Researcher: How does a nanobody grip a surface where positively charged arginines sit among greasy side chains and exposed loop backbone? That is the problem at this site on a lipid/polyisoprenoid-binding YceI-like domain-containing protein from Actinomycetes.

The target sequence: MDATGNTAATTPRLGRYTIDTDKSSISFKSRHLFGLLPVHGTFAIRGGTVEVAEPIFESSVQAEVDAASFRTGHAQRDAAVRSVTFLDTDRHPLITFASDRVDTTTVSGTLTTCGRSRPASLSIVHSEVLADAFTVRATTRVDRTAFGVTAARGMAGRHLDLTLEIRCVRI

The starting nanobody: QVQLQESGGGLVQAGGSLRLSCAVSGIRVIANDMYWYRQAPGKQRELVAIIRFYGETKYADSAKGRFTISRDNTKNTVYLQMDNLKPEDTAVYYCNAEDDDAEYWGQGTQVTVSS

Computed backbone of the complex, before any changes:
């Protein structure tokens, strides 16, 4: 039973789950800068697995994101961001996340993109458990300069705010 | 150290043309929005042209159709081609960029258009 008195919010059944990529999304926005409008966009999830364990801190998450799926709805900008100048998606086609620590509010781990690995923390802001599936909404903030993407102030600020809507289905 | 160095200004007759250059070091022109501003005596500095990191250009109304911003990413240089110049274009022209940390300005180059 969750803190709202809703008995539907229980721990998922133990076991292995895959990310249902068709029902999951990663969206982001740049911070609103003085004189500039925020930039909104998406990435596509390539796949991932979750091991749900008891106690929960023995659980694990691994996910892969298609770096070339970067999309803001502006073709010229999107092509520039995929180029060697920024993400260099031909050389670095995958963005990966692997958990180090899981609890009921946070998934911490290592984010790897552009050939660099850095600590990252996902804040779980909502979850819902179904029979053989669960969904999670999580948020995080990524400092793009930590990965060597140090220019392009005009497209976005230094930090990106990401929202993840993830559905996992038990195997 | 980021440096922006303008050149190409001077005295020109009305109806003439000039090409300004901005040599950039310390940041990559291909990765940044780049700007030209100008400031006439006794007036506020005003935006003239933008080239976005992805190549799209924008112009102030006073510059449309007469000025062209461009860049050479291999030389790390930004240009402002100014055609059909008018006395009202007389000003100091400044190259400008910003990165994650700061805003950068060149020293400016004087353009004087005589009638």

Modeller: All structures and binding effects here are model predictions, and experiments might show something different. Numbering is sequential along each chain and follows no antibody scheme.

At the start, the binder's A31 in CDR1 rests against target F86 and forms a backbone hydrogen bond with A152. In CDR2, F53 sits among target R77, A80, V81, F86 and M155, while Y54 lies along target H74, Q76 and R77. In CDR3, the acidic E98, D99 and D100 gather around target R153, and D100 forms a salt bridge with target R144.

Researcher: What does the substitution D101W do in CDR3?

Modeller: It makes the nanobody less likely to bind, by the model. D101 only grazes target R153, and with tryptophan the binder cannot be placed reliably. Lost charge or added bulk could be responsible, but so faint a contact explains little. The starting design remains the parent sequence.

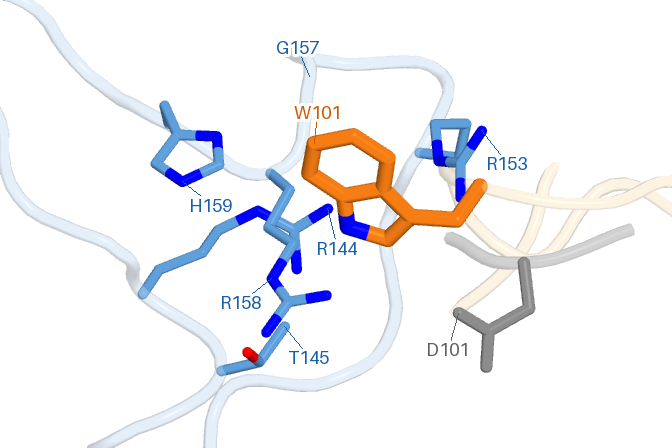
D101W is overlaid on the parent's pose, with the old side chain gray, the new one orange, and target residues including R144, R153 and R158 blue. Throughout, dashed lines are the polar contacts of just the one model drawn; the text follows the consensus of the predictions, so the two can differ.

Researcher: What about I30T, F53Y, G55A and D99G together?

Modeller: That combination is computed to be unfavorable and yields no dependable binding geometry. In the parent, I30 and G55 just brush target T85 and Q76, respectively. F53 occupies a largely nonpolar patch that may not suit a hydroxyl, and glycine could loosen the backbone through which D99 bonds to target R153. No single substitution can be blamed, and none is kept.

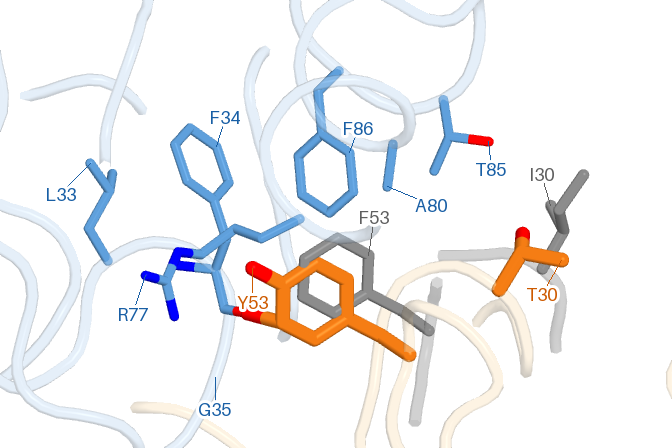
F53Y and I30T are shown with target residues including R77, A80, T85 and F86.

Researcher: And the variant with A31G, F53W, E98W and D100Y?

Modeller: This one is more likely to bind, by the model, and becomes the parent sequence. G31 gives up target F86 but keeps the backbone bond to A152. W53 lies against target A80, V81, A152 and M155, while W98 exchanges the old contact with target R153 for R31, L33 and G154.

Y100 replaces a salt bridge with broad contact across target R144, T145, T150, R153, G157 and R158, plus hydrogen bonds to R31 and R153. Aromatic rings can lie against an arginine's flat charged group or its carbon stem, which may explain the fit.

The binder also shifts, so that its Y35, Y37 and L47 meet target L33, F34 and L36, respectively. Y54 leaves target H74, and D99 loses its backbone bond to target R153. The gain belongs to the set as a whole.

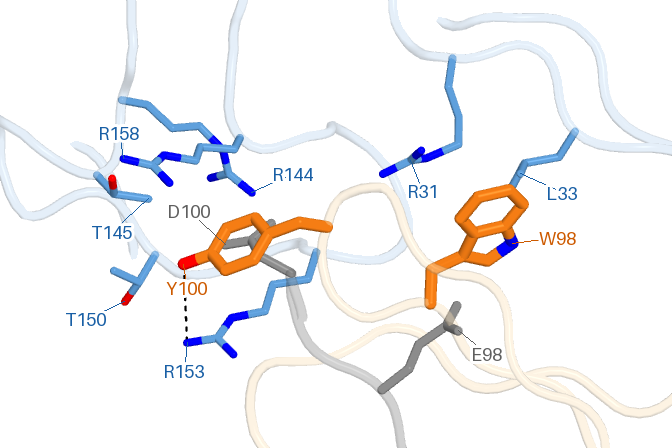
D100Y and E98W appear with target R31, L33, R144, T145, T150, R153 and R158.

Researcher: How does Y54L fare in CDR2?

Modeller: It is computed to be strongly unfavorable. Y54 lies along Q76, R77 and A80 on a target helix, whereas the leucine variant has no trustworthy placement. Hydrophobicity alone seems insufficient, perhaps because a branched side chain cannot match the flat face and polar tip of tyrosine.

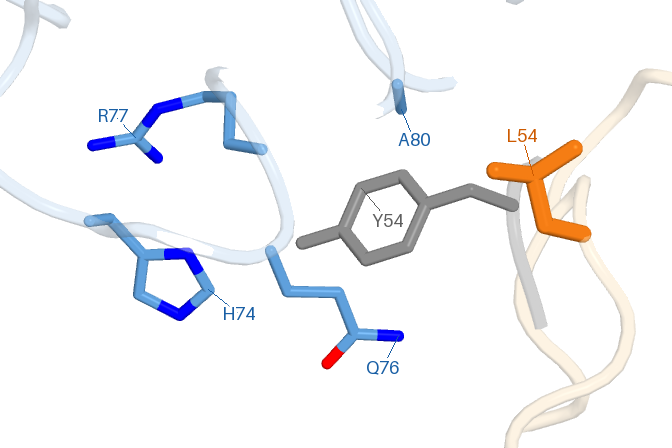
Y54L is drawn beside target H74, Q76, R77 and A80.

Researcher: What happens with Y100G in CDR3?

Modeller: Binding becomes far less likely, by the model, and the arrangement of the complex is uncertain. Glycine removes the ring that spans the target surface around R144, R153 and R158. It could in principle keep the backbone hydrogen bonds, so the side chain probably matters, both for contact and for steadying the loop.

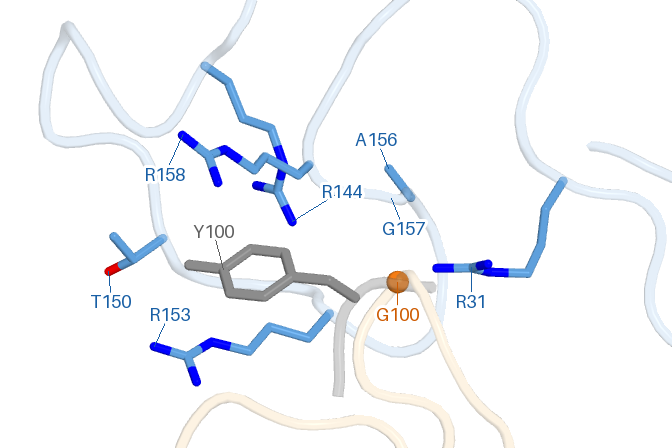
Y100G is superimposed on the parent's pose near target R31, R144, T150, R153 and R158.

Researcher: And an acid in CDR2, with Y54D?

Modeller: That is computed to be very unfavorable, with no convincing complex. Aspartate might look like a partner for target R77, but it is short and costly to strip of water. As with leucine, the likely problem is losing the ring along target Q76, R77 and A80. Y54 stays.

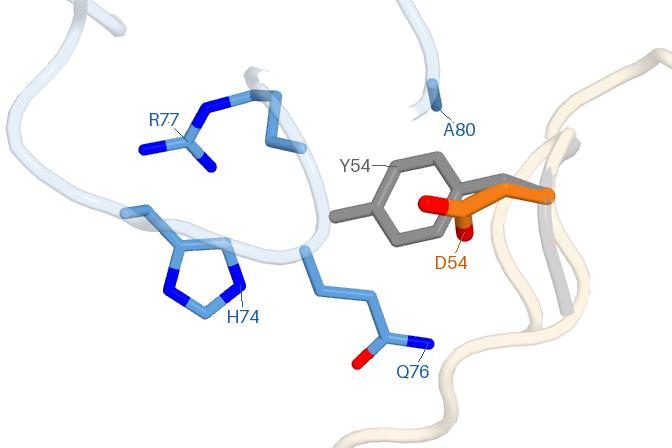
Y54D is laid onto the parent's pose beside target H74, Q76, R77 and A80.

Researcher: What does Y100E give?

Modeller: A variant much less likely to bind, by the model. Target R144, R153 and R158 surround the parent's tyrosine, yet glutamate produces no reliable fit. I infer that opposite charge cannot make up for the surface the ring covers, and the parent is unchanged.

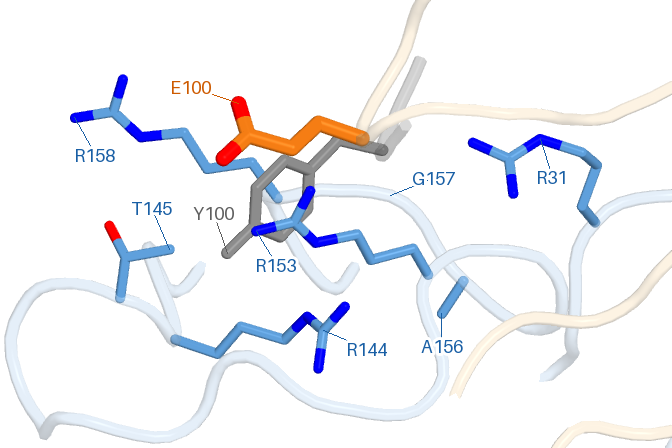
Y100E is shown among target residues including R31, R144, R153 and R158.

Researcher: How about Y35M, in CDR1?

Modeller: The substitution is computed to be favorable and enters the parent sequence. Both tyrosine and methionine contact target L33, so the contacts alone do not explain the gain. A flexible, nonpolar methionine may simply settle against that leucine more comfortably than a rigid ring does.

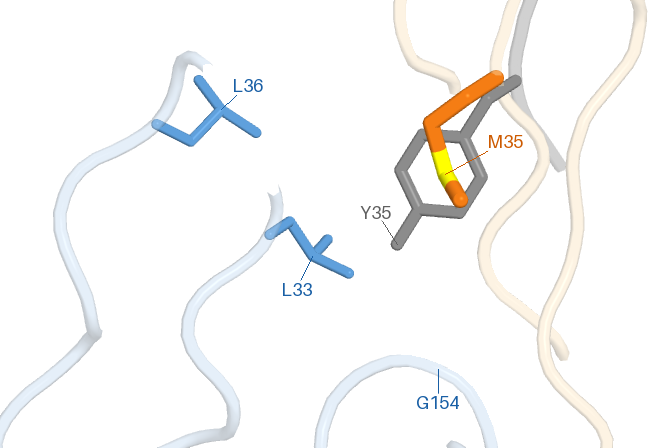
Y35M appears with target L33, L36 and G154.

Researcher: What is the effect of R52L in CDR2?

Modeller: By the model, this variant is more likely to bind, so L52 is carried forward. In the parent, R52 sits close to target R77, placing positive charge beside positive charge. Leucine only skims target L33 and M155, which suggests that relief of repulsion matters more than its own contacts.

CDR1 also engages more closely: I27 reaches target R153, and N32 and D33 hydrogen-bond to the backbone of target A152 and G154, respectively. These gains may contribute, although W98 loses touch with target L33.

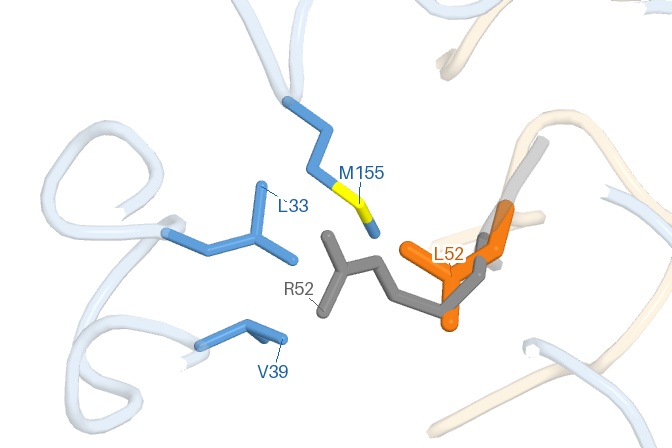
R52L is drawn with target L33, V39 and M155.

Researcher: And W98F in CDR3?

Modeller: It is computed to be roughly neutral. Phenylalanine meets the same target residues as tryptophan, namely R31, F34 and G154, although the binder's I27 slips away from target R153. A smaller aromatic ring appears sufficient here. With no clear gain, the parent sequence keeps W98.

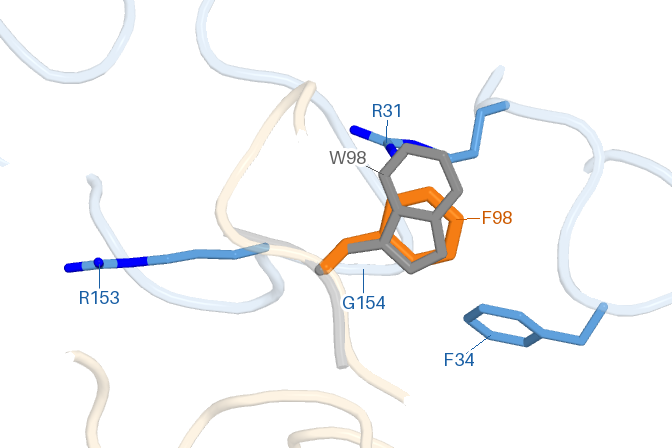
W98F is shown against target R31, F34, R153 and G154.

Researcher: What comes of I27Q in CDR1?

Modeller: The variant is about as likely to bind as its parent, by the model. Isoleucine rests against target R153, while glutamine hardly reaches it. That contact therefore seems to contribute little, and I27 is retained.

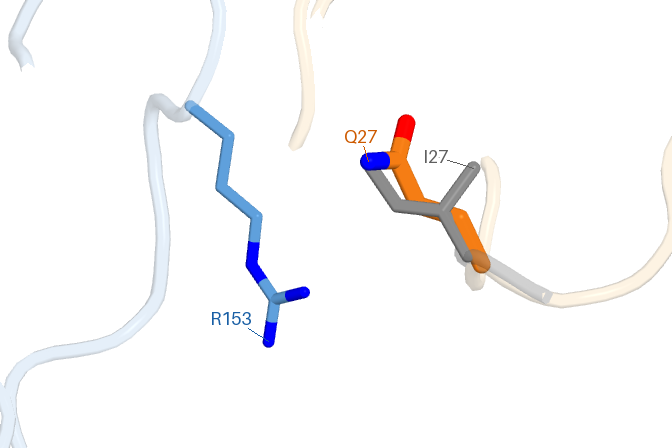
I27Q appears next to target R153.

Researcher: Suppose L52H, Y54G, D99T and D101A are combined.

Modeller: Together they are computed to be highly unfavorable, leaving the binder without a clear placement. Y54G removes the ring from the target helix. D99T and D101A remove acids that, in this parent, form salt bridges with target R153 and R31, respectively. L52H puts a more polar group near target L33 and M155. The earlier Y54 variants make that loss a plausible contributor, but the effects cannot be separated, and the set is dropped.

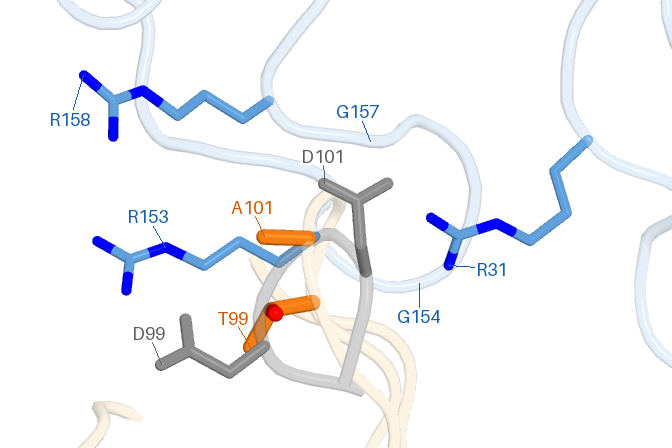
D101A and D99T are overlaid on the parent's pose with target R31, R153, G154, G157 and R158.

Researcher: What about W98E, which restores the starting residue?

Modeller: The nanobody is then far less likely to bind, by the model. Tryptophan covers target R31, F34 and G154, whereas glutamate gives no credible binding arrangement. Since phenylalanine is tolerated, the position seems to need a ring's broad surface, and a carboxylate may be poorly accommodated beside target F34.

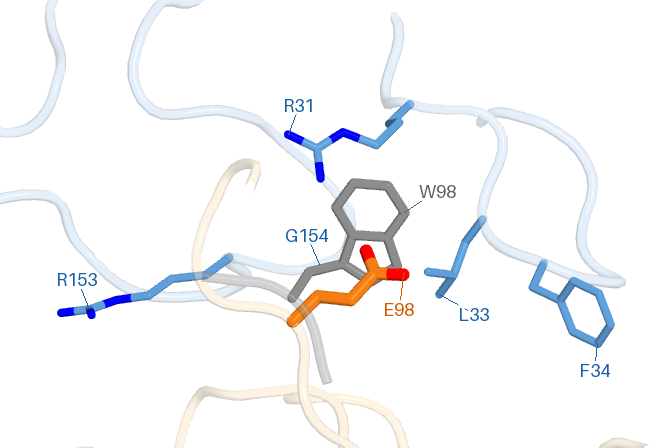
W98E is drawn with target R31, L33, F34, R153 and G154.

Researcher: How does the variant with G31I, L52W, Y54N and Y100W do?

Modeller: It is computed to be markedly unfavorable, and its position on the target is unresolved. Isoleucine could crowd the spot where G31 bonds to the backbone of target A152, and tryptophan adds bulk where L52 lightly meets target L33 and M155. Asparagine removes the Y54 ring, while W100 may not fit the tyrosine's niche around target R153. Any of these could matter, so this does not show that W100 alone is harmful. The parent stands.

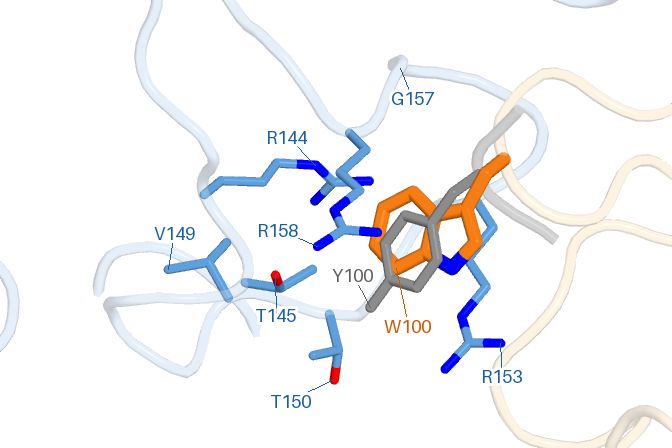
Y100W is shown among target residues including R144, T145, T150, R153 and R158.

Researcher: And Y100D, also a return to the starting residue?

Modeller: Binding is much less likely, by the model. Aspartate keeps the backbone hydrogen bond to target R31, touches R158 and forms a salt bridge with R144. However, it lacks the tyrosine's contacts with target T145, T150, R153 and G157.

Elsewhere, L52 closes on target M155 and W53 trades target T85 for A151, while I27 leaves target R153 and N32 loses its bond to target A152. Even a formed salt bridge seems a poor exchange for the ring, in line with the glycine and glutamate variants.

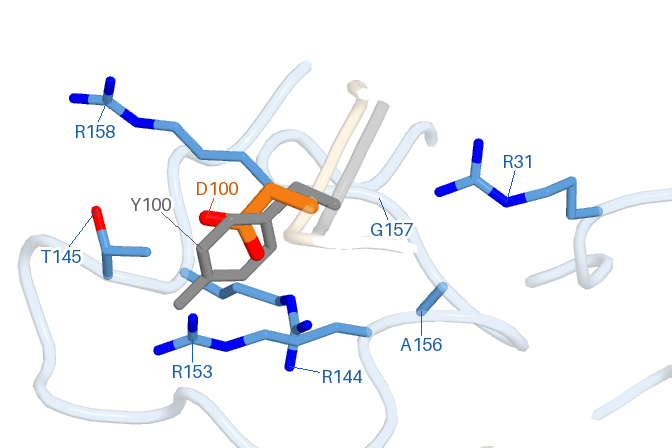
Y100D appears with target residues including R31, R144, R153 and R158.

Researcher: What does W98Y do?

Modeller: Its computed effect is essentially neutral, so W98 remains. Tyrosine keeps target F34 and G154 and contacts L33 in place of R31, while the binder's I27 loses target R153. This supports the reading that aromatic character matters more here than the particular ring.

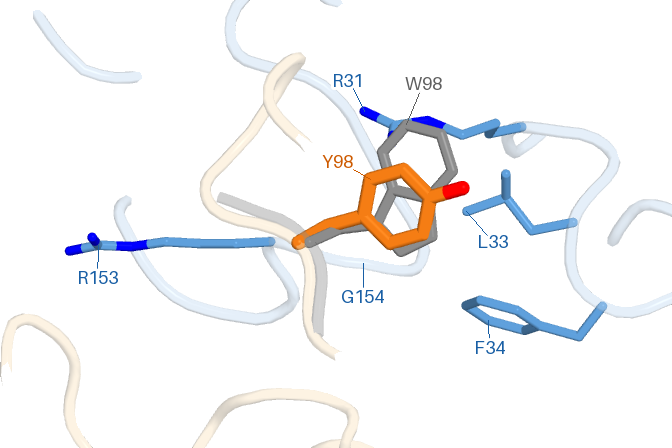
W98Y is drawn beside target R31, L33, F34, R153 and G154.

Researcher: Which design comes out best overall?

Modeller: The one carrying A31G, Y35M, R52L, F53W, E98W and D100Y. By the model, it is far more likely to bind than the starting nanobody, and its interface is predicted with confidence.

Its sequence: QVQLQESGGGLVQAGGSLRLSCAVSGIRVIGNDMMWYRQAPGKQRELVAIILWYGETKYADSAKGRFTISRDNTKNTVYLQMDNLKPEDTAVYYCNAWDYDAEYWGQGTQVTVSS

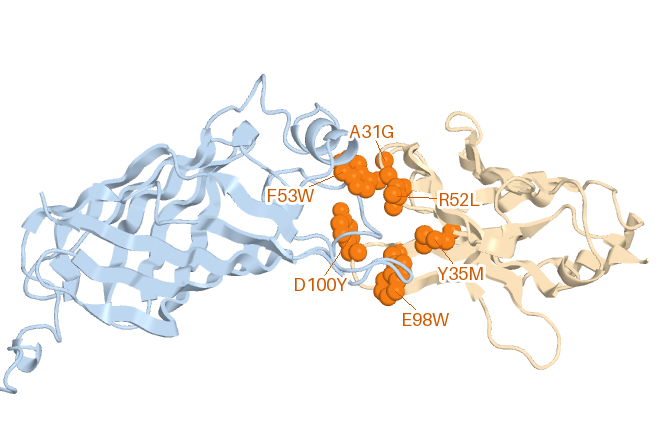
The whole final complex is shown with the target pale blue, the binder pale orange, and side chains that differ from the start as orange spheres.

Researcher: So what does this target want from a binder?

Modeller: The predictions favor aromatic surfaces, despite the site's positive charge. The clearest cases are binder Y100 among target R144, R153 and R158, Y54 along the target helix at Q76 to A80, and tryptophan, phenylalanine or tyrosine at binder position 98 beside target F34. W53 covers the patch around target V81, F86 and M155, and G31 bonds to target A152, though neither is assessed alone.

Around these, the predictions favor methionine at binder position 35, which joins L47 and I50 against target F34 in the final complex, and uncharged leucine at position 52. The binder's N32 and D33 bond to the target backbone from A152 to M155, while its D99 and D101 pair with target R153 and R31.

They argue against arginine at binder position 52, tryptophan at 101, and above all against giving up the rings at 54, 98 or 100, even for an acid that looks like a natural partner for a nearby arginine.